Our starting design is an antibody Fv modeled against KhpA, an RNA-binding protein from Lentisphaerota. Every structure and outcome here comes from prediction, and none from the bench.

The target: MPEDVKDLECFVDYVVRALVDYPDQVKVIYETRGQDESLIKIDCNKEDVGKIVGKKGKTIMAIRSLVSGAAGRMQKKVSVEVND

The starting design: VH: QVQLVQSGAEVKKPGASVKVSCKASGYNFDRYNISWVRQAPGQGIEWMGWIKIKDGKTNYAQKVQGRVTMTTDRSTSTAYMDLRSLRSDDTAVYYCARQPVYDDKYYDPDDTMAVWGQGTTVTVSS VL: DVVMTQSPLSLPVTLGQPASISCRSSQSLLDKDGDIDLNWFQQRPGQSPRRLIYKVSYLASGVPDRFSGSGSGTDFTLKISRVEAEDVGFYYCMQDLEGTITFGGGTKVEIK

Folding the sequences together gives this model.
Amino acid sequence: MPEDVKDLECFVDYVVRALVDYPDQVKVIYETRGQDESLIKIDCNKEDVGKIVGKKGKTIMAIRSLVSGAAGRMQKKVSVEVND
Amino acid sequence: QVQLVQSGAEVKKPGASVKVSCKASGYNFDRYNISWVRQAPGQGIEWMGWIKIKDGKTNYAQKVQGRVTMTTDRSTSTAYMDLRSLRSDDTAVYYCARQPVYDDKYYDPDDTMAVWGQGTTVTVSS
Amino acid sequence: DVVMTQSPLSLPVTLGQPASISCRSSQSLLDKDGDIDLNWFQQRPGQSPRRLIYKVSYLASGVPDRFSGSGSGTDFTLKISRVEAEDVGFYYCMQDLEGTITFGGGTKVEIK
């Protein structure tokens, strides 16, 4: 995992664990999709998916906006998905 | 991996019916809707309706109301679209697409029609 | 039903130049919670549609950042900052207010 993406993975991991009832079941998985494109996947207890997504997706969209903004300063594209 | 695989091409005469299938895999079929759209040759995309897999509730576009029935077989993770009283202007490629349940308070908008079937060509000719 | 009107219908572009596509709705797409579920799709020749943008301005996973969306209320724009050969095809906006879906009529992007 590239050093500059590790901080984004840690950020997502920290925030998600703070949102859920079963933080010990949270797994944040990094995947490369190309030279400057990456995907961060969130696995968790299925009962916690709604807590990460938030009402009308507002929570996960906020996470995506911050990750995208930070990644853009490093000239990288980082997407975030919640595994259902 | 999430997939929607549709049934093969169909040739029909006016007045007949067609039933297109859409088999889902790689996700929890019951937690989503399936939308059906169609695209006539050289034309734009027209929404036909959706079905909520969990309870079978449907919402049909007004233009096809009365001629369309959408159903599911949850045991095979398959959605169906049945279009009756076919006319030549029903000639189109028919697509299924996965959609969040619209009244789910916690749906992720990144899921909206992110996954599409490959399309099914239906030709209606005399 | 909400009518979605796209312009232009045909957009010839030069490789490497920007492109801009407009979508207008017949009524405000703002829901009770202040959200707008306006999406953009790309359809390359011979392929199924591909979602580019959700919620007006959010890039779908795997979509290049040369695509961007903006707008409010009734007026929405899809921009391609530098058109590439693979961007040829049709582009559609879609609204999903109150569970009834309508698409715009489409804009054909082609290299001149």

Numbering runs sequentially along each chain. Binder residues carry HC or LC, for heavy or light chain, and the rest belong to the target.

HC CDR3 lies along the target's G54 to G57 loop and reaches the next helix, where HC P109 rests on M61 and HC D108 and HC D110 pair with R64. LC CDR1 offers aspartates to K56 and K58, while LC Y54, LC K55 and LC Y58 gather around M61.

We begin with LC D33Y, which is predicted to stick to the target about as well as the current lead, our starting design. The aspartate's salt bridge to K56 goes, while the tyrosine still packs there and adds a backbone hydrogen bond to K58. The trade may be roughly even, and the mutation is not kept.

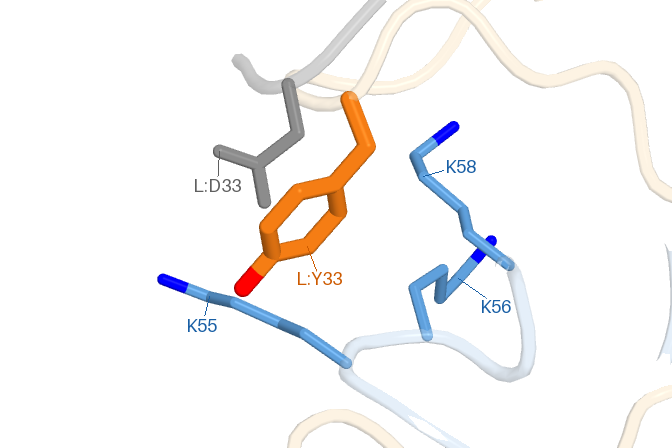
LC D33Y near K55, K56 and K58, with the old side chain gray, the new one orange and target residues blue. In every panel, a dashed line is a polar contact in that particular model; the description keeps to bonds found in a majority of the models.

Next, the model suggests that HC K105R leaves binding about unchanged. The lysine made a backbone hydrogen bond with K56, whereas the arginine only grazes G50, V53 and G54. Neither side chain finds a charged partner, and the lead stands.

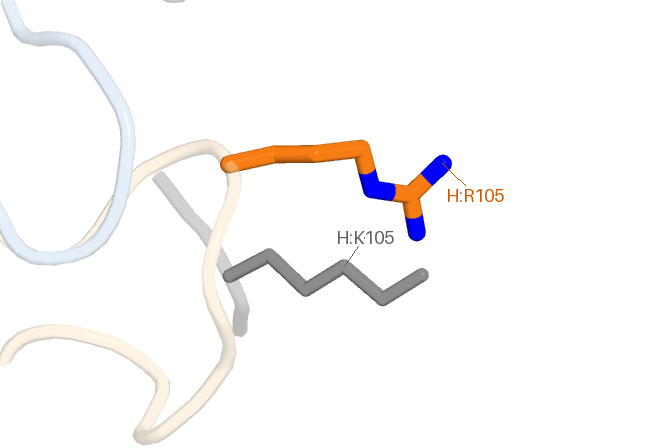
HC K105R, with no target residue close enough to draw.

A mutant combining HC Y107N, LC D33L and LC S61A computes as binding far less favorably than the lead. The original residues supplied a backbone bond to G57, a salt bridge to K56, and hydrogen bonds to R33 and E81, respectively. The model cannot place this mutant reliably, so we cannot apportion blame.

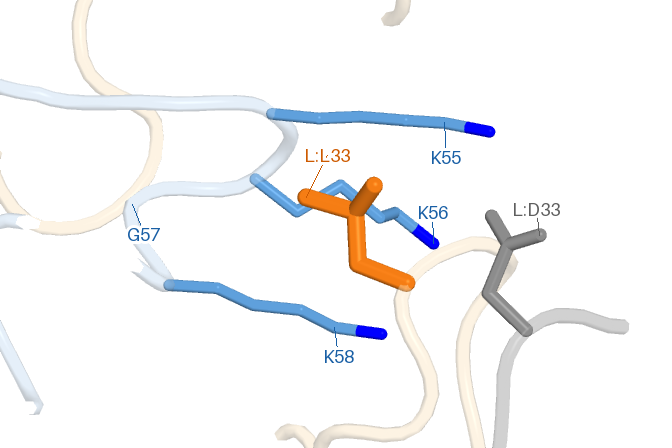
LC D33L laid onto the earlier design's pose, near K55, K56, G57 and K58.

HC D110Q looks like a better binder in the model, and becomes the current lead. Glutamine gives up the salt bridge to R64 but still packs against it. Why would losing a charge pair help? The acidic E81 is nearby, so a neutral residue may avoid repulsion while HC D108 remains to serve R64.

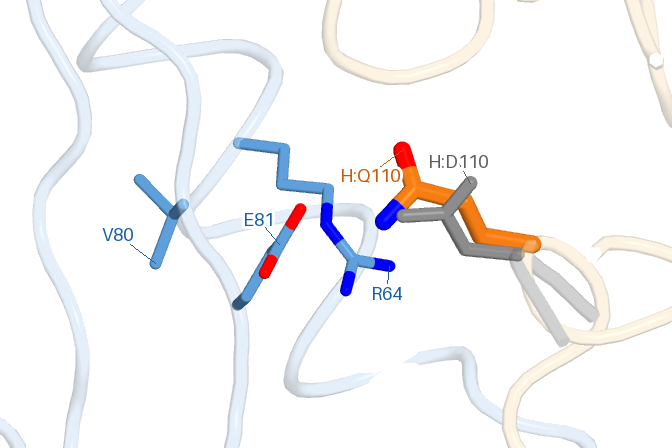
HC D110Q near R64, V80 and E81.

The binder bearing HC P109G is expected to stick far worse than the lead. Proline packed on M61, and with glycine no dependable pose emerges. Plausibly, the ring both covers the methionine and stiffens CDR3, and glycine can do neither.

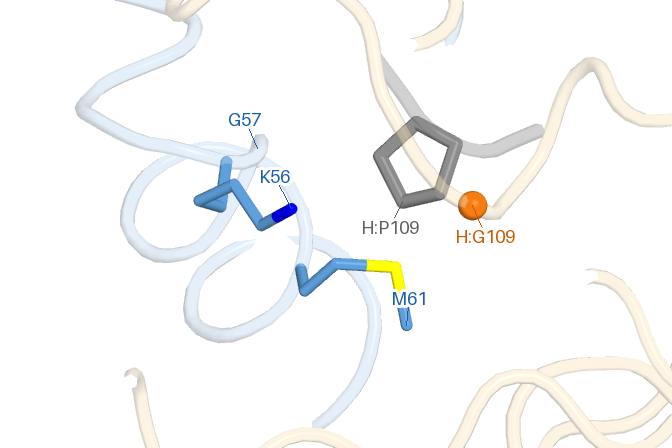
HC P109G near K56, G57 and M61.

Now take LC D35T, LC Y54F and LC K55R together, which the model suggests tighten binding. Threonine packs on K58 in place of salt bridges to K56 and K58. Phenylalanine stays on M61, as does arginine, which also hydrogen bonds to the K56 backbone. Elsewhere, HC Q110 gains hydrogen bonds to R64 and the V80 backbone. This comparison cannot divide the credit, and all three carry forward in the new lead.

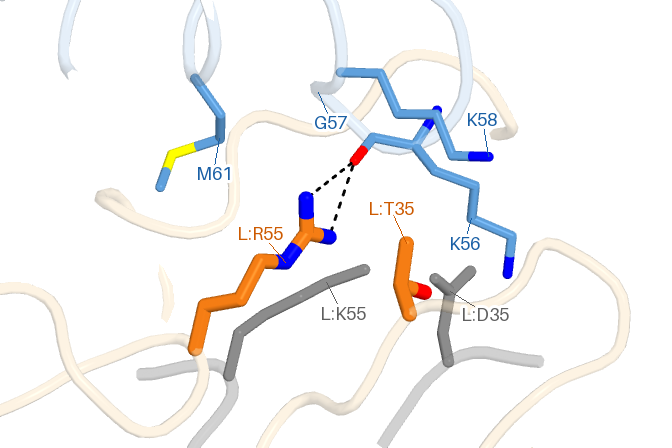
LC K55R and LC D35T near K56, G57, K58 and M61.

Computationally, HC Q110F with LC T35D binds less favorably than that lead. Phenylalanine packs on R64 and E81, but its ring cannot make glutamine's hydrogen bonds. The aspartate recovers its salt bridges to K56 and K58, while hydrogen bonds from around LC CDR2 to S65, K77 and E37 disappear. Restoring charge pairs evidently does not guarantee a gain.

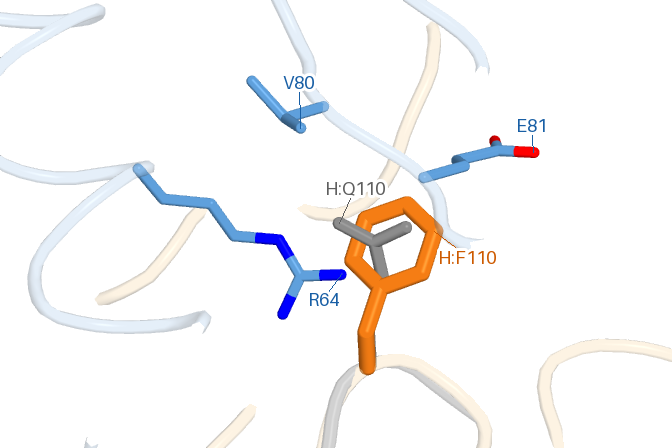
HC Q110F near R64, V80 and E81.

The mutant with HC Y106H, HC Y107H and LC D33G looks like a worse binder in the prediction. HC H106 preserves the packing on G50, G54 and K55. HC H107 and LC G33 keep their backbone bonds, but both lose their packing on K56, and the salt bridge from LC D33 to K55 goes too. Uncovering K56 may be the cost.

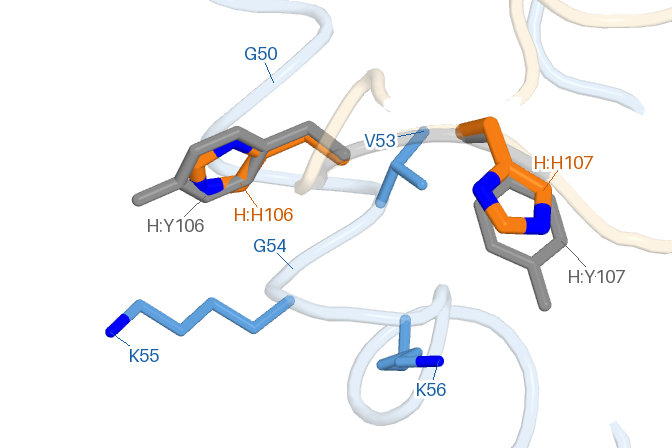
HC Y106H and HC Y107H near G50, V53, G54, K55 and K56.

With HC Y27F, HC Y107I and LC S61T, the binder is predicted to stick worse than the lead. HC F27 merely brushes D84, where tyrosine had no stable contact. Isoleucine keeps the backbone bond to G57 but leaves K56, and threonine drops serine's hydrogen bond to R33. Either loss could matter, and a new salt bridge from LC D37 to K56 apparently does not compensate.

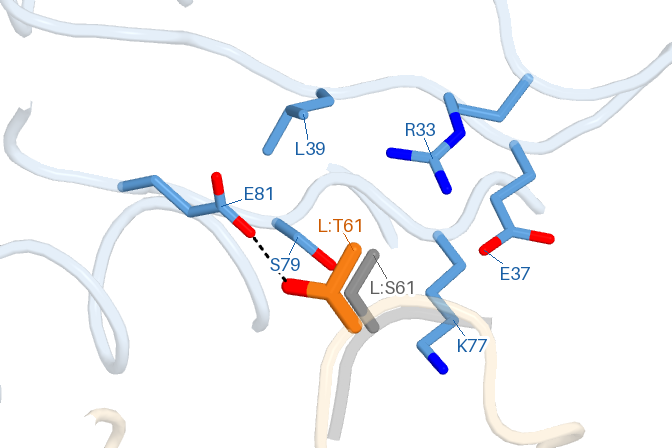
LC S61T near R33, E37, L39, K77, S79 and E81.

The modeled complex suggests that HC Q110D, LC F54Y and LC R55K, all returns to starting residues, loosen binding greatly. The aspartate regains its salt bridge to R64 but sits close to E81, supporting our suspicion of repulsion. Tyrosine and lysine still touch M61, but arginine's bond to the K56 backbone is gone.

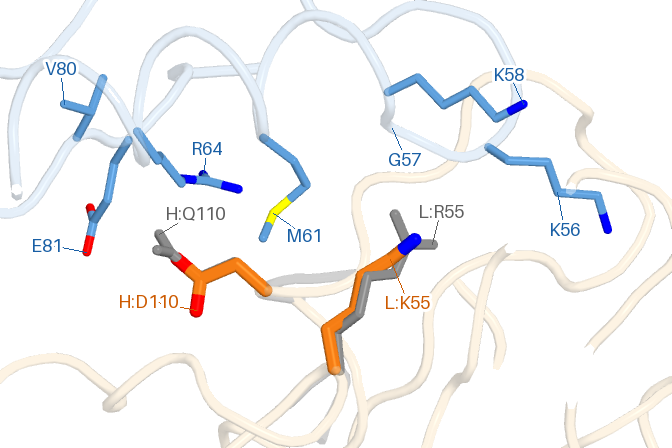
HC Q110D and LC R55K near K56, G57, K58, M61, R64, V80 and E81.

LC R55K alone computes as binding far less favorably than the lead, which isolates arginine as important here. Yet lysine makes the same bond to the K56 backbone and also packs on M61, so the contacts do not explain the drop. Arginine's broad, flat tip may simply fit better.

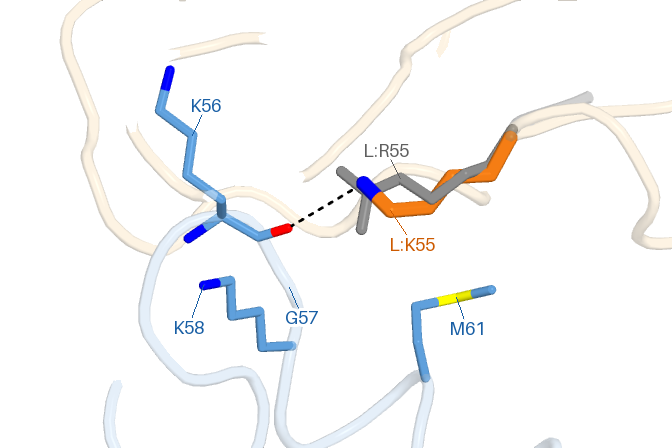
LC R55K near K56, G57, K58 and M61.

Combining HC Y27F, HC Y107F and HC P109V gives what looks computationally like a far worse binder. HC F27 stays out of steady contact, HC F107 keeps tyrosine's contacts with K56 and G57, and valine still touches M61. The losses lie in LC CDR2, at M61, S65 and K77. Given the glycine result, I suspect proline's rigidity matters, though this mutant cannot prove it.

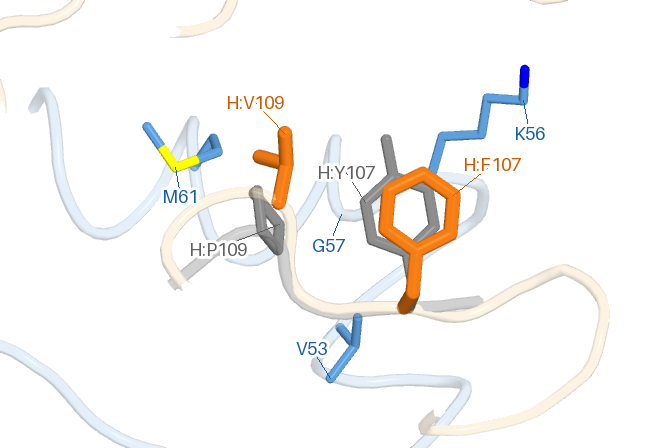
HC Y107F and HC P109V near V53, K56, G57 and M61.

The binder bearing HC Q110S and LC D33Y is predicted to stick better, and takes over as lead. Serine keeps a hydrogen bond to R64, without glutamine's packing or its bond to V80. Tyrosine replaces a salt bridge to K55 with packing along both K55 and K56. HC CDR3 also adjusts, with HC D104 taking over the K56 backbone bond from HC K105. LC D33Y made little difference earlier, but its surroundings have changed, so neither mutation gets sole credit.

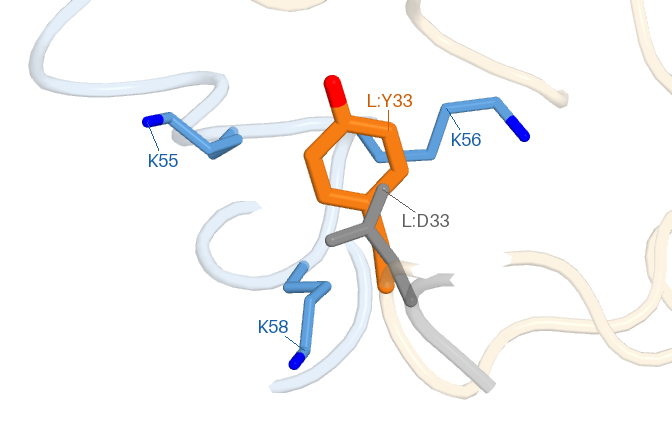
LC D33Y near K55, K56 and K58.

On this lead, the model suggests that HC K105R does not appreciably change binding. Both side chains only skim G50, V53 and G54, so there seems little to gain, and lysine stays.

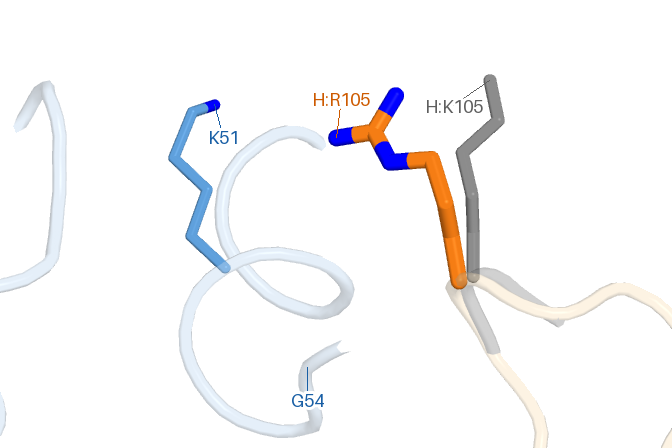
HC K105R near K51 and G54.

Pairing HC K52R with HC K105R gives computed binding comparable to the lead's. HC position 52 has no steady contact with either residue, and HC position 105 remains peripheral. Neither mutation is kept.

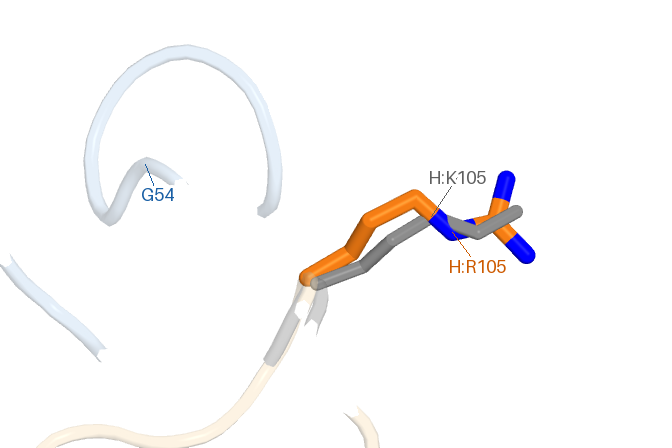
HC K105R near G54.

The best design overall therefore carries HC D110S, LC D33Y, LC D35T, LC Y54F and LC K55R. Its predicted binding is far better than the start's, with a confidently modeled interface.

Its sequence: VH: QVQLVQSGAEVKKPGASVKVSCKASGYNFDRYNISWVRQAPGQGIEWMGWIKIKDGKTNYAQKVQGRVTMTTDRSTSTAYMDLRSLRSDDTAVYYCARQPVYDDKYYDPSDTMAVWGQGTTVTVSS VL: DVVMTQSPLSLPVTLGQPASISCRSSQSLLDKYGTIDLNWFQQRPGQSPRRLIFRVSYLASGVPDRFSGSGSGTDFTLKISRVEAEDVGFYYCMQDLEGTITFGGGTKVEIK

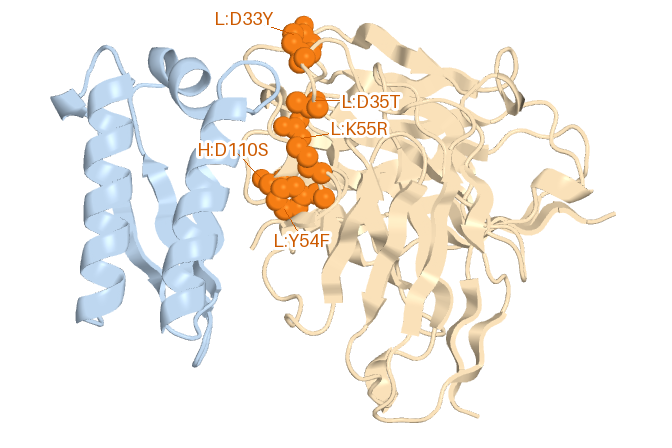
The final complex, target pale blue and binder pale orange, with side chains that differ from the start as orange spheres.

So what does this target want? The predictions favor a binder that grips the K55 to K58 stretch through backbone hydrogen bonds and packing, with tyrosines at HC 107 and LC 33 against K56 and threonine at LC 35 against K58. Acidic partners remain at LC D31 and LC D37 for K56, and at HC D108 for R64. Around M61, they favor proline at HC 109 and arginine at LC 55, alongside the aromatic LC F54 and LC Y58. HC 110 does best with a neutral, polar side chain that can hydrogen bond to R64.

The predictions argue against an acid beside E81, lysine at LC 55 and loss of the proline. More tentatively, since those mutations came in groups, they disfavor a bulky ring at HC 110 and smaller residues at HC 107. This site is rich in positive charge, but extra salt bridges do not reliably improve the modeled binding.